The starting design was a helical minibinder of 94 residues against a UrcA family protein from Acetobacteraceae.

Target sequence: MRAVVLSLGAILALGAPSGPGRAQEGVRFDRPVFTTDATALCRRQDQVAALRRALDDNDRAAIDRLVAESCRLVGPNIRLSVVARPGLYDPDVEVQVAGGPAVPASLARGTAWTLKALVRN

Starting sequence: MKKKKKEKEERYLLIFLLLRRVIIKKYGRGGGGEKSRRFSEIYESASSLSSFFKQILEVKEYLPESLAEEIEELLKDKDEDSYEEKFFEIIKRQ

The two are predicted to dock like this:
Amino acid sequence: MRAVVLSLGAILALGAPSGPGRAQEGVRFDRPVFTTDATALCRRQDQVAALRRALDDNDRAAIDRLVAESCRLVGPNIRLSVVARPGLYDPDVEVQVAGGPAVPASLARGTAWTLKALVRN
Amino acid sequence: MKKKKKEKEERYLLIFLLLRRVIIKKYGRGGGGEKSRRFSEIYESASSLSSFFKQILEVKEYLPESLAEEIEELLKDKDEDSYEEKFFEIIKRQ
């Protein structure tokens, strides 16, 4: 009997959007996306999740470590194919570099993980 | 192990990421495609952190007011080598 609850109802309380990375003009993940002004590409999902938390917490040591060791920052207009459509409430997405300027060779191989909020159509 | 030149490029991108994080935290995605395109144009055209922050202030209506004010104060210091550390302190207050 566990219940319950509905605490979920509180979730509906407000004008807050129903999930991170989602807006009325949201990004479509059934087609390619592009990097924005600065986008983080990480090798694994747990690493991009850790980077998101470090950014939220202003944890400079964690940000520096993740960028040096696990993720790379790239600039705009890199074309990314979506490897698997993310769930509606997932903050991140698995992508593959498909083209664009100035792509490091290490990022051109294999897949990567990025935050939905850092990409556009 | 990063080369010094590559390390400087990563510092520039990191500063831009921190700026975008504040915008996303306060406004969601930061305003859709047009605002994102304007920021990408600023990234592409900036040749220094000073020019980057000056161009960001040209579109300060896209920023929270407190962030714009702190960037204005940061630019009063002519020592650009201090900008990264000062900007991170600004971000911590946002």
């Amino acid at each position: 009997m566990r219940a319950v609850v509905l605490s979920l109802g509180a979730i509906l309380a407000l004008g807050a959007p129903s999930g991170p990375g989602r807006a009325q003009e949201g990004v479509r993940f059934d087609r390619p996306v592009f990097t924005t002004d600065a986008t983080a590409l990480c090798r694994r999902q747990d690493q991009v999740a850790a980077l998101r938390r470090a950014l939220d917490d202003n944890d400079r040591a964690a940000i520096d470590r993740l960028v040096a060791e696990s993720c790379r920052l790239v600039g705009p207009n890199i074309r990314l194919s979506v490897v698997a459509r993310p769930g509606l409430y997932d903050p991140d997405v698995e992508v593959q570099v498909a083209g664009g300027p100035a792509v490091p060779a290490s990022l051109a191989r294999g897949t990567a993980w990025t935050l939905k909020a850092l990409v556009r159509n | 192990m990063k080369k010094k030149k590559k390390e400087k490029e990563e510092r520039y991108l990191l500063i831009f990421l921190l700026l975008r994080r504040v915008i996303i935290k306060k406004y969601g995605r930061g305003g859709g495609g047009e605002k994102s395109r304007r920021f990408s144009e600023i990234y592409e055209s900036a040749s220094s952190l000073s020019s980057f922050f000056k161009q960001i202030l040209e579109v300060k209506e896209y920023l929270p007011e407190s962030l714009a004010e702190e960037i204005e104060e940061l630019l009063k210091d002519k020592d650009e080598d201090s900008y990264e550390e000062k900007f991170f302190e600004i971000i911590k207050r946002q």

Binder helix 1 laid L13, L14 and L17 on a nonpolar patch that included target L55, L73, V74 and L118, while its R20 formed a salt bridge with target D37. Helix 2 covered target D37 and P76, and helix 5 met target R60. All structures, and all verdicts on binding, were computed rather than measured.

## Candidate 1

Helix 2 received R to D at position 29 and S to A at position 40. The arginine had hydrogen-bonded to the backbone of target V119, and the serine had rested on target P76. The pair left the predicted hold far looser. No reliable pose emerged to explain why.

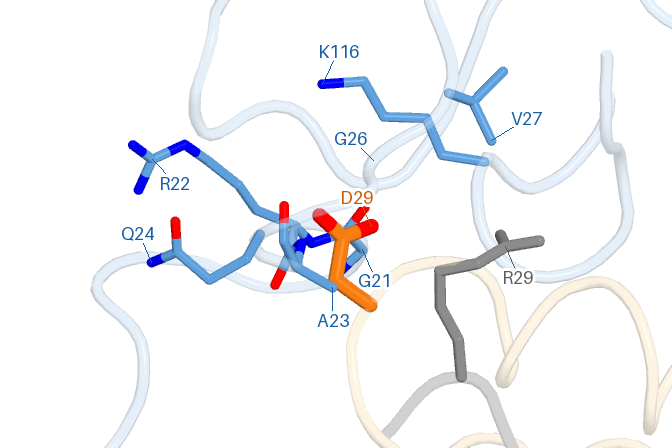
R to D at position 29 near target Q24 and K116, with the old side chain gray, the new orange and target residues blue. In every panel, a dashed line is a polar contact in that particular model; some don't hold up in repeat predictions, and the text doesn't count them.

## Candidate 2

L to W at position 17 and R to H at position 20 replaced a leucine touching target L55, L73 and L118 and the partner of target D37. They were expected to weaken the complex greatly. Placement was uncertain, but crowding or lost charge pairing was plausible.

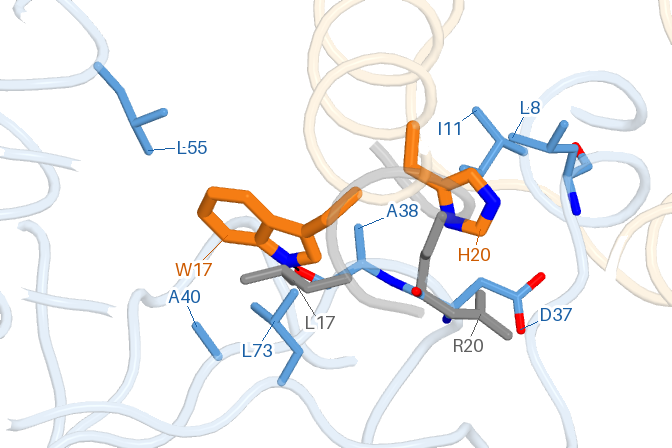
L to W at position 17 and R to H at position 20, near target D37, L55 and L73.

## Candidate 3

R to H at position 21 changed a residue lying against target L55, and G to K at position 33 changed one without a steady partner. With both, predicted binding improved, and this became the working design. Binder H21 hydrogen-bonded to target D56 and the L55 backbone, while binder K33 only grazed target N121. The compact polar ring probably suited that helix, though it was not tested alone.

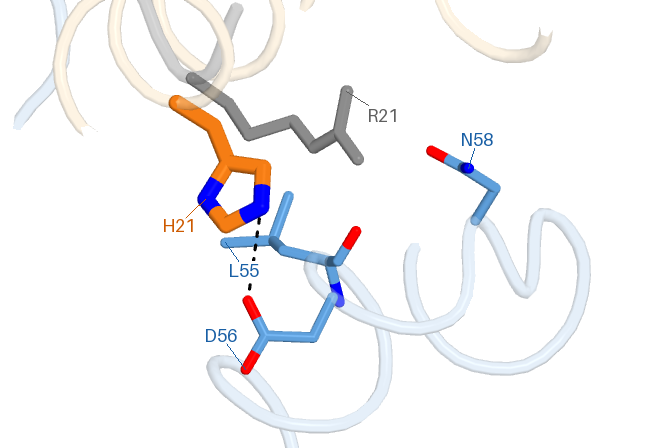
R to H at position 21, near target L55 and D56.

## Candidate 4

S to A at position 40, against target P76, came with S to K at position 82, which had no steady contact. The resulting binder was predicted to grip far less firmly. It could not be placed reliably, leaving the cause open.

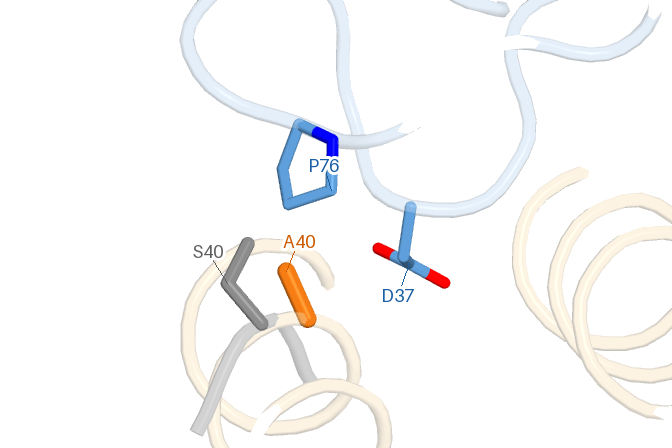
S to A at position 40, near target D37 and P76.

## Candidate 5

F to L at position 16 removed a ring from target D37 and A38, and F to D at position 88 removed another from target R60. The modelled hold was looser. Binder L16 kept only target D37. Binder D88 formed a salt bridge with target R60 as binder E85 lost its own, suggesting that packing was sacrificed merely to swap bridges.

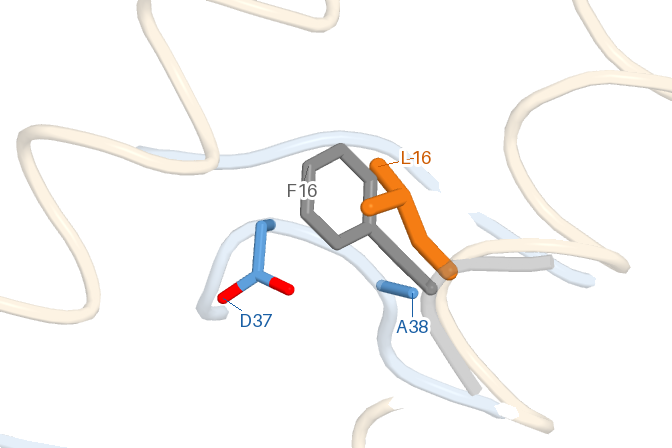
F to L at position 16, near target D37 and A38.

## Candidate 6

L to Y at position 13 altered a contact with target D37, L73 and V74, and H to E at position 21 altered one with target L55 and D56. A much weaker complex was expected. No pose was dependable, but tyrosine may have been too bulky, or glutamate repelled by target D56.

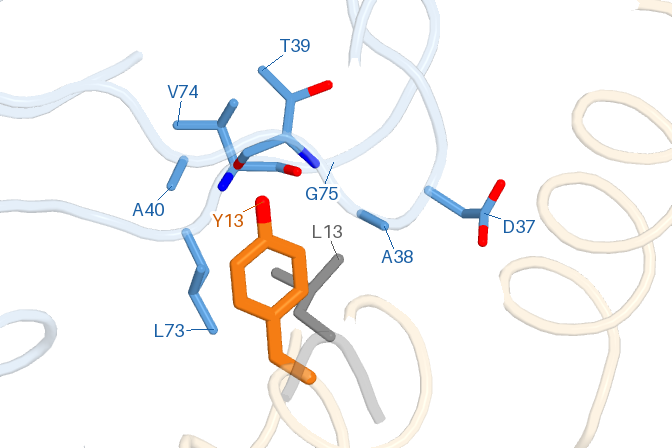
L to Y at position 13, near target L73 and V74.

## Candidate 7

L to R at position 17, on target L55 and L118, accompanied G to A at position 30, which lacked a steady partner. With these, predicted binding weakened sharply. The binder found no clear placement, perhaps because burying a charge among leucines is costly.

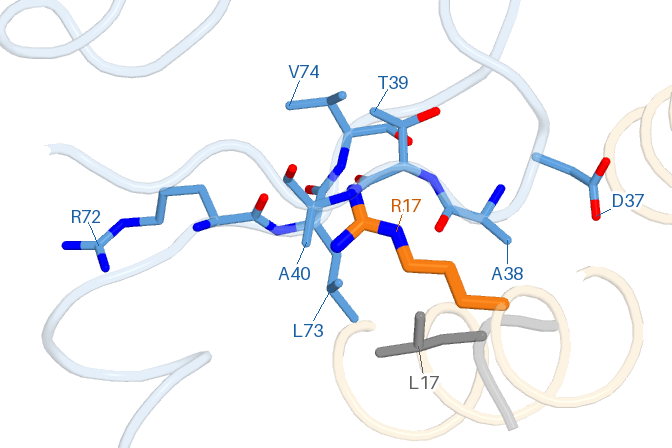
L to R at position 17, near target A38 and L73.

## Candidate 8

The mutations were R to L at position 29, G to A at position 31, S to E at position 40 and I to L at position 91. The arginine had touched target E25, the serine target P76 and the isoleucine, faintly, target N58. The computed grip was less firm. The binder shifted, setting its L29 on target K116 and A117 and its L91 on target N58, while helix 1 traded away some nonpolar contacts. Binder E40 lay near target D37, a likely repulsion.

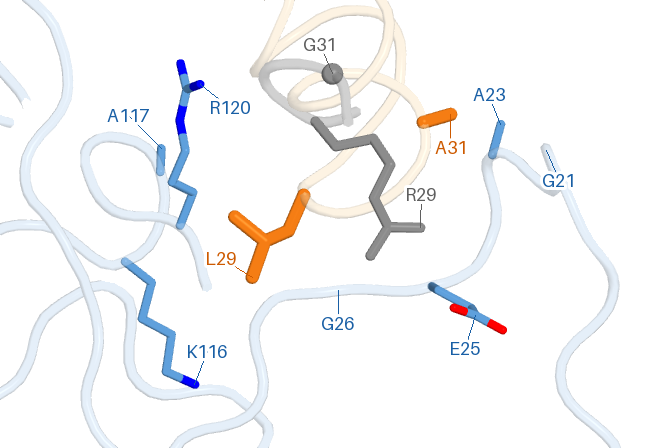
R to L at position 29 and G to A at position 31, near target E25, K116 and A117.

## Candidate 9

This combined F to Y at position 16 (on target D37 and A38), K to R at position 25 (grazing target D56), K to D at position 76 (no steady contact) and K to R at position 92 (on target N58). They left the predicted hold much looser. Without a trustworthy pose, no mutation could be singled out.

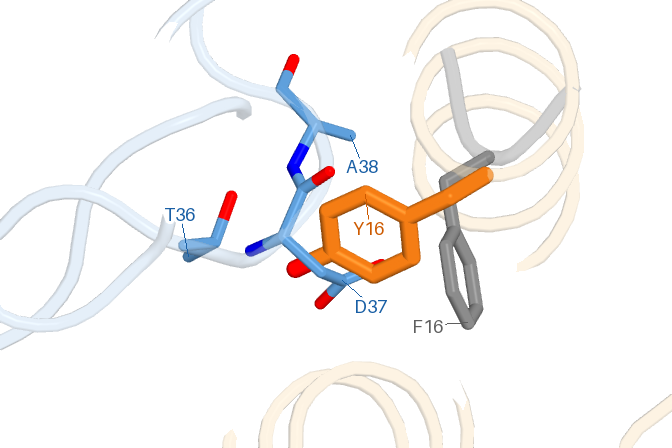
F to Y at position 16, near target D37 and A38.

## Candidate 10

F to L at position 16, R to D at position 29, S to A at position 40 and E to D at position 85 came together. The old residues had met target D37 and A38, E25, P76, and R60, respectively. The set was expected to strengthen the complex and was carried forward.

Binder L16 made only light contact, D29 met target Q24, and D85 kept the bridge to target R60. Binder S36, F39 and A40 all gained contacts with target D37, so closer seating of helix 2 may have helped. Three of these mutations had appeared in losing candidates, suggesting that context mattered.

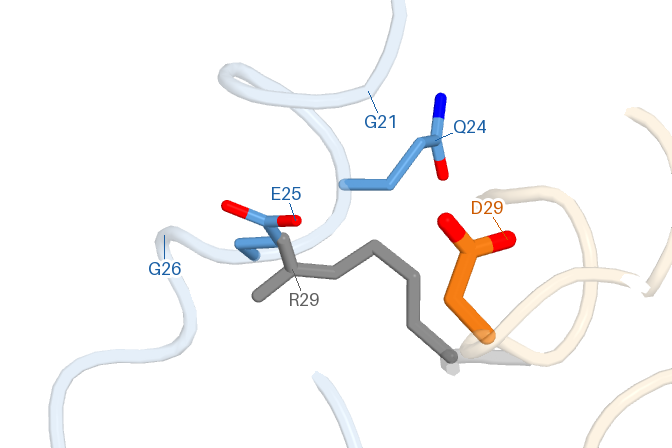
R to D at position 29, near target Q24 and E25.

## Candidate 11

L to P at position 17 and H to E at position 21 replaced residues that together covered target L55, D56 and L118. With them, modelled binding fell steeply. No convincing pose remained; proline may have disrupted helix 1, and glutamate again risked repelling target D56.

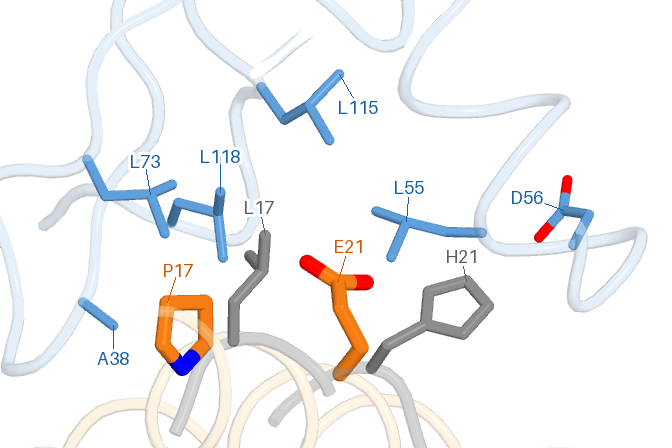
L to P at position 17 and H to E at position 21, near target L55, D56 and L118.

## Candidate 12

G to H at position 32 and I to Y at position 91 enlarged residues that had brushed target R120 and N58, respectively. They yielded a binder predicted to grip far less firmly. Binder Y91 hydrogen-bonded to target N58 and the L55 backbone, but the pose moved and binder R20 and S36 lost bonds to target D37. Those losses probably outweighed the gains.

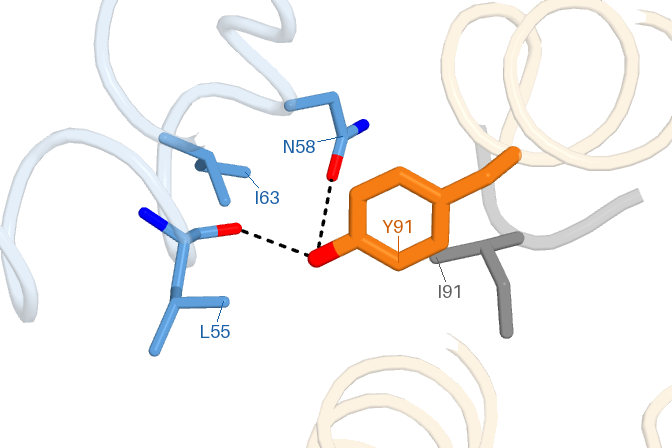
I to Y at position 91, near target L55 and N58.

## Candidate 13

G to K at position 30 and K to A at position 35 changed helix 2 residues with no steady target contact. They left the predicted hold tighter and joined the working design. Binder K30 merely skimmed target Q24, but binder R20 gained hydrogen bonds to target T36 and the A117 backbone, and binder Y43 regained target P76. The benefit seemed indirect, perhaps through a steadier helix.

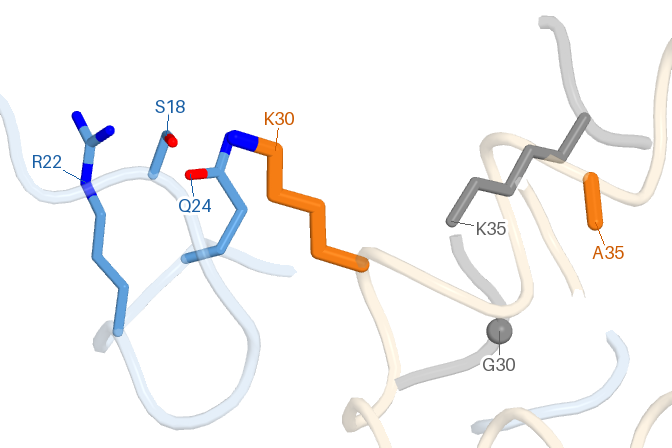
G to K at position 30 and K to A at position 35, with target R22 and Q24.

## Candidate 14

L to F at position 13 and L to I at position 17 changed leucines on the patch around target L73. I to M at position 24 and E to D at position 44 changed light contacts with target A117 and P76. The four were expected to weaken the complex severely. The pose was unresolved, though the patch may have required a particular shape as well as nonpolar character.

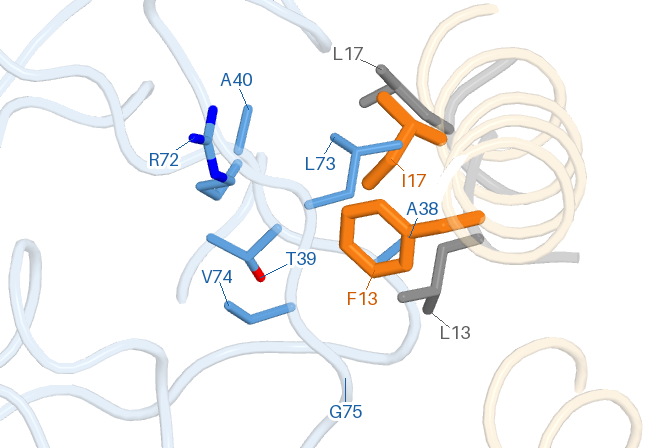
L to F at position 13 and L to I at position 17, near target A38, L73 and V74.

## Candidate 15

L to F at position 13, on target A38, L73 and V74, was paired with D to E at position 29, which had grazed target A117. With these, computed binding weakened. Binder F13 additionally reached target G75 and binder E29 settled on target A117, but binder Y43 left target P76. The larger ring may have nudged helix 2.

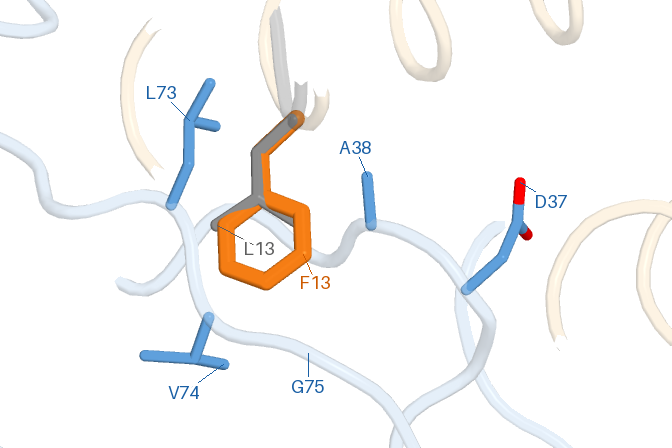
L to F at position 13, near target L73, V74 and G75.

## Candidate 16

The mutations were L to K at position 14 (on target L73), R to P at position 20 (bonded to target T36, D37 and A117), A to K at position 40 (on target D37 and P76) and E to I at position 84 (brushing target R60). The predicted grip was far less firm. No pose could be trusted, but proline probably both removed an anchor and strained helix 1.

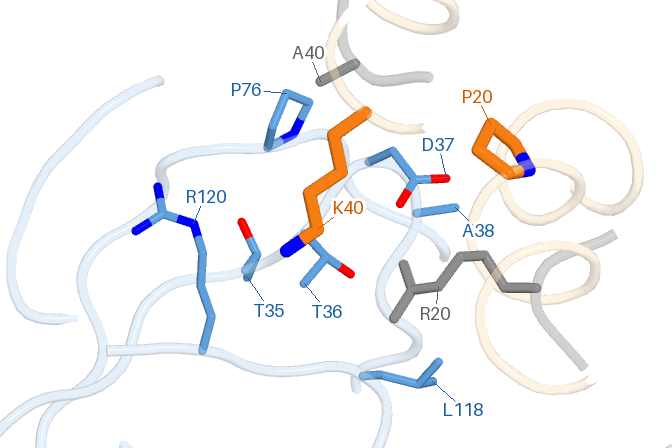
R to P at position 20 and A to K at position 40, near target T36, D37 and P76.

## Candidate 17

This joined I to Y at position 24 (grazing target A117), G to Q at position 28 (in a loop, without steady contact), E to Q at position 84 and F to V at position 88 (both at target R60). They left the modelled hold far looser. Binder Y24 reached target P20 and R22, but the binder shifted and its S36 lost the bond to the target D37 backbone. The new contacts may have drawn it out of place.

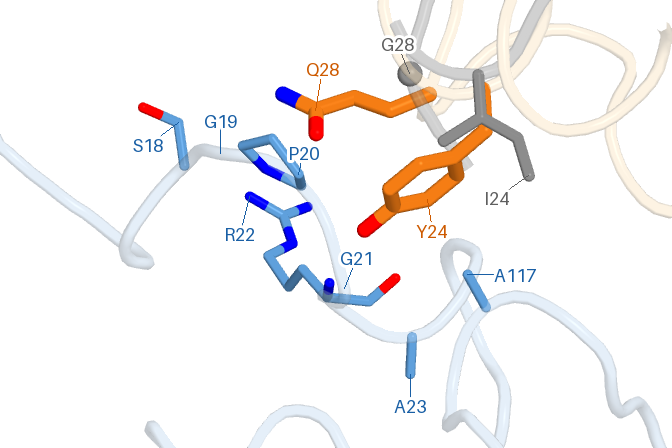
I to Y at position 24 and G to Q at position 28, near target P20, R22 and A117.

## Candidate 18

R to W at position 20 replaced the partner of target T36, D37 and A117, alongside K to T at position 26, which had no steady contact. The pair was expected to weaken the complex greatly. Binder W20 lay against target D37 and L118 without the arginine's polar bonds, binder S36 lost its bonds to target D37, and binder L17 left target L118. Packing apparently could not replace that network.

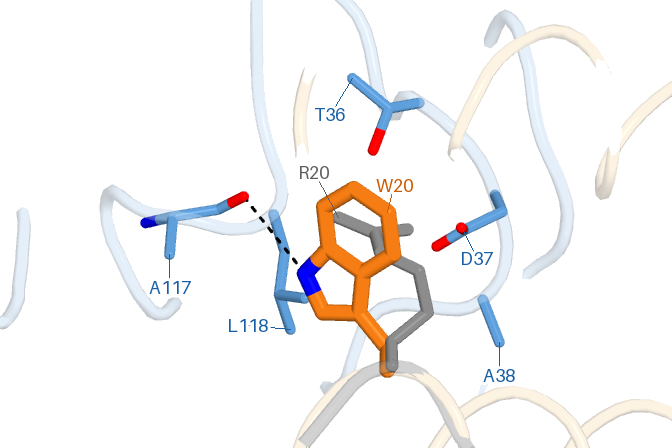
R to W at position 20, near target T36, D37 and L118.

## The final design and what the predictions favored

Candidate 13 was the best overall, with far better predicted binding than the start. It carried the mutations of candidates 3, 10 and 13.

Final sequence: MKKKKKEKEERYLLILLLLRHVIIKKYGDKGGKEASRRFAEIYESASSLSSFFKQILEVKEYLPESLAEEIEELLKDKDEDSYEDKFFEIIKRQ

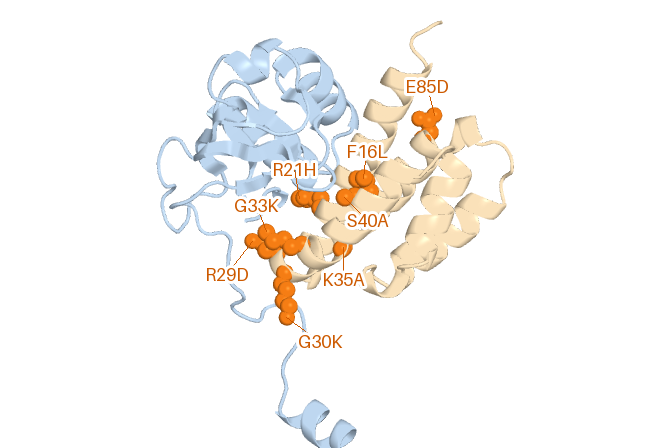
The final complex, with the target pale blue, the binder pale orange and side chains that differ from the start as orange spheres.

The predictions favored leucines at binder positions 13, 14 and 17 on the nonpolar patch around target L73, arginine at 20 to pair with target D37, and histidine at 21 to bond with target L55 and D56. On helix 2, they favored a hydroxyl at 36 and an aromatic ring at 39 beside target D37, with a small residue at 40 and tyrosine at 43 over target P76. An acid at binder position 85 and a ring at 88 suited target R60.

Since mutations always came in groups, the things to avoid remained inferences: larger rings, charges or proline in place of those leucines, acids facing target D37 or D56, and new peripheral contacts gained at the expense of the bonds around target D37.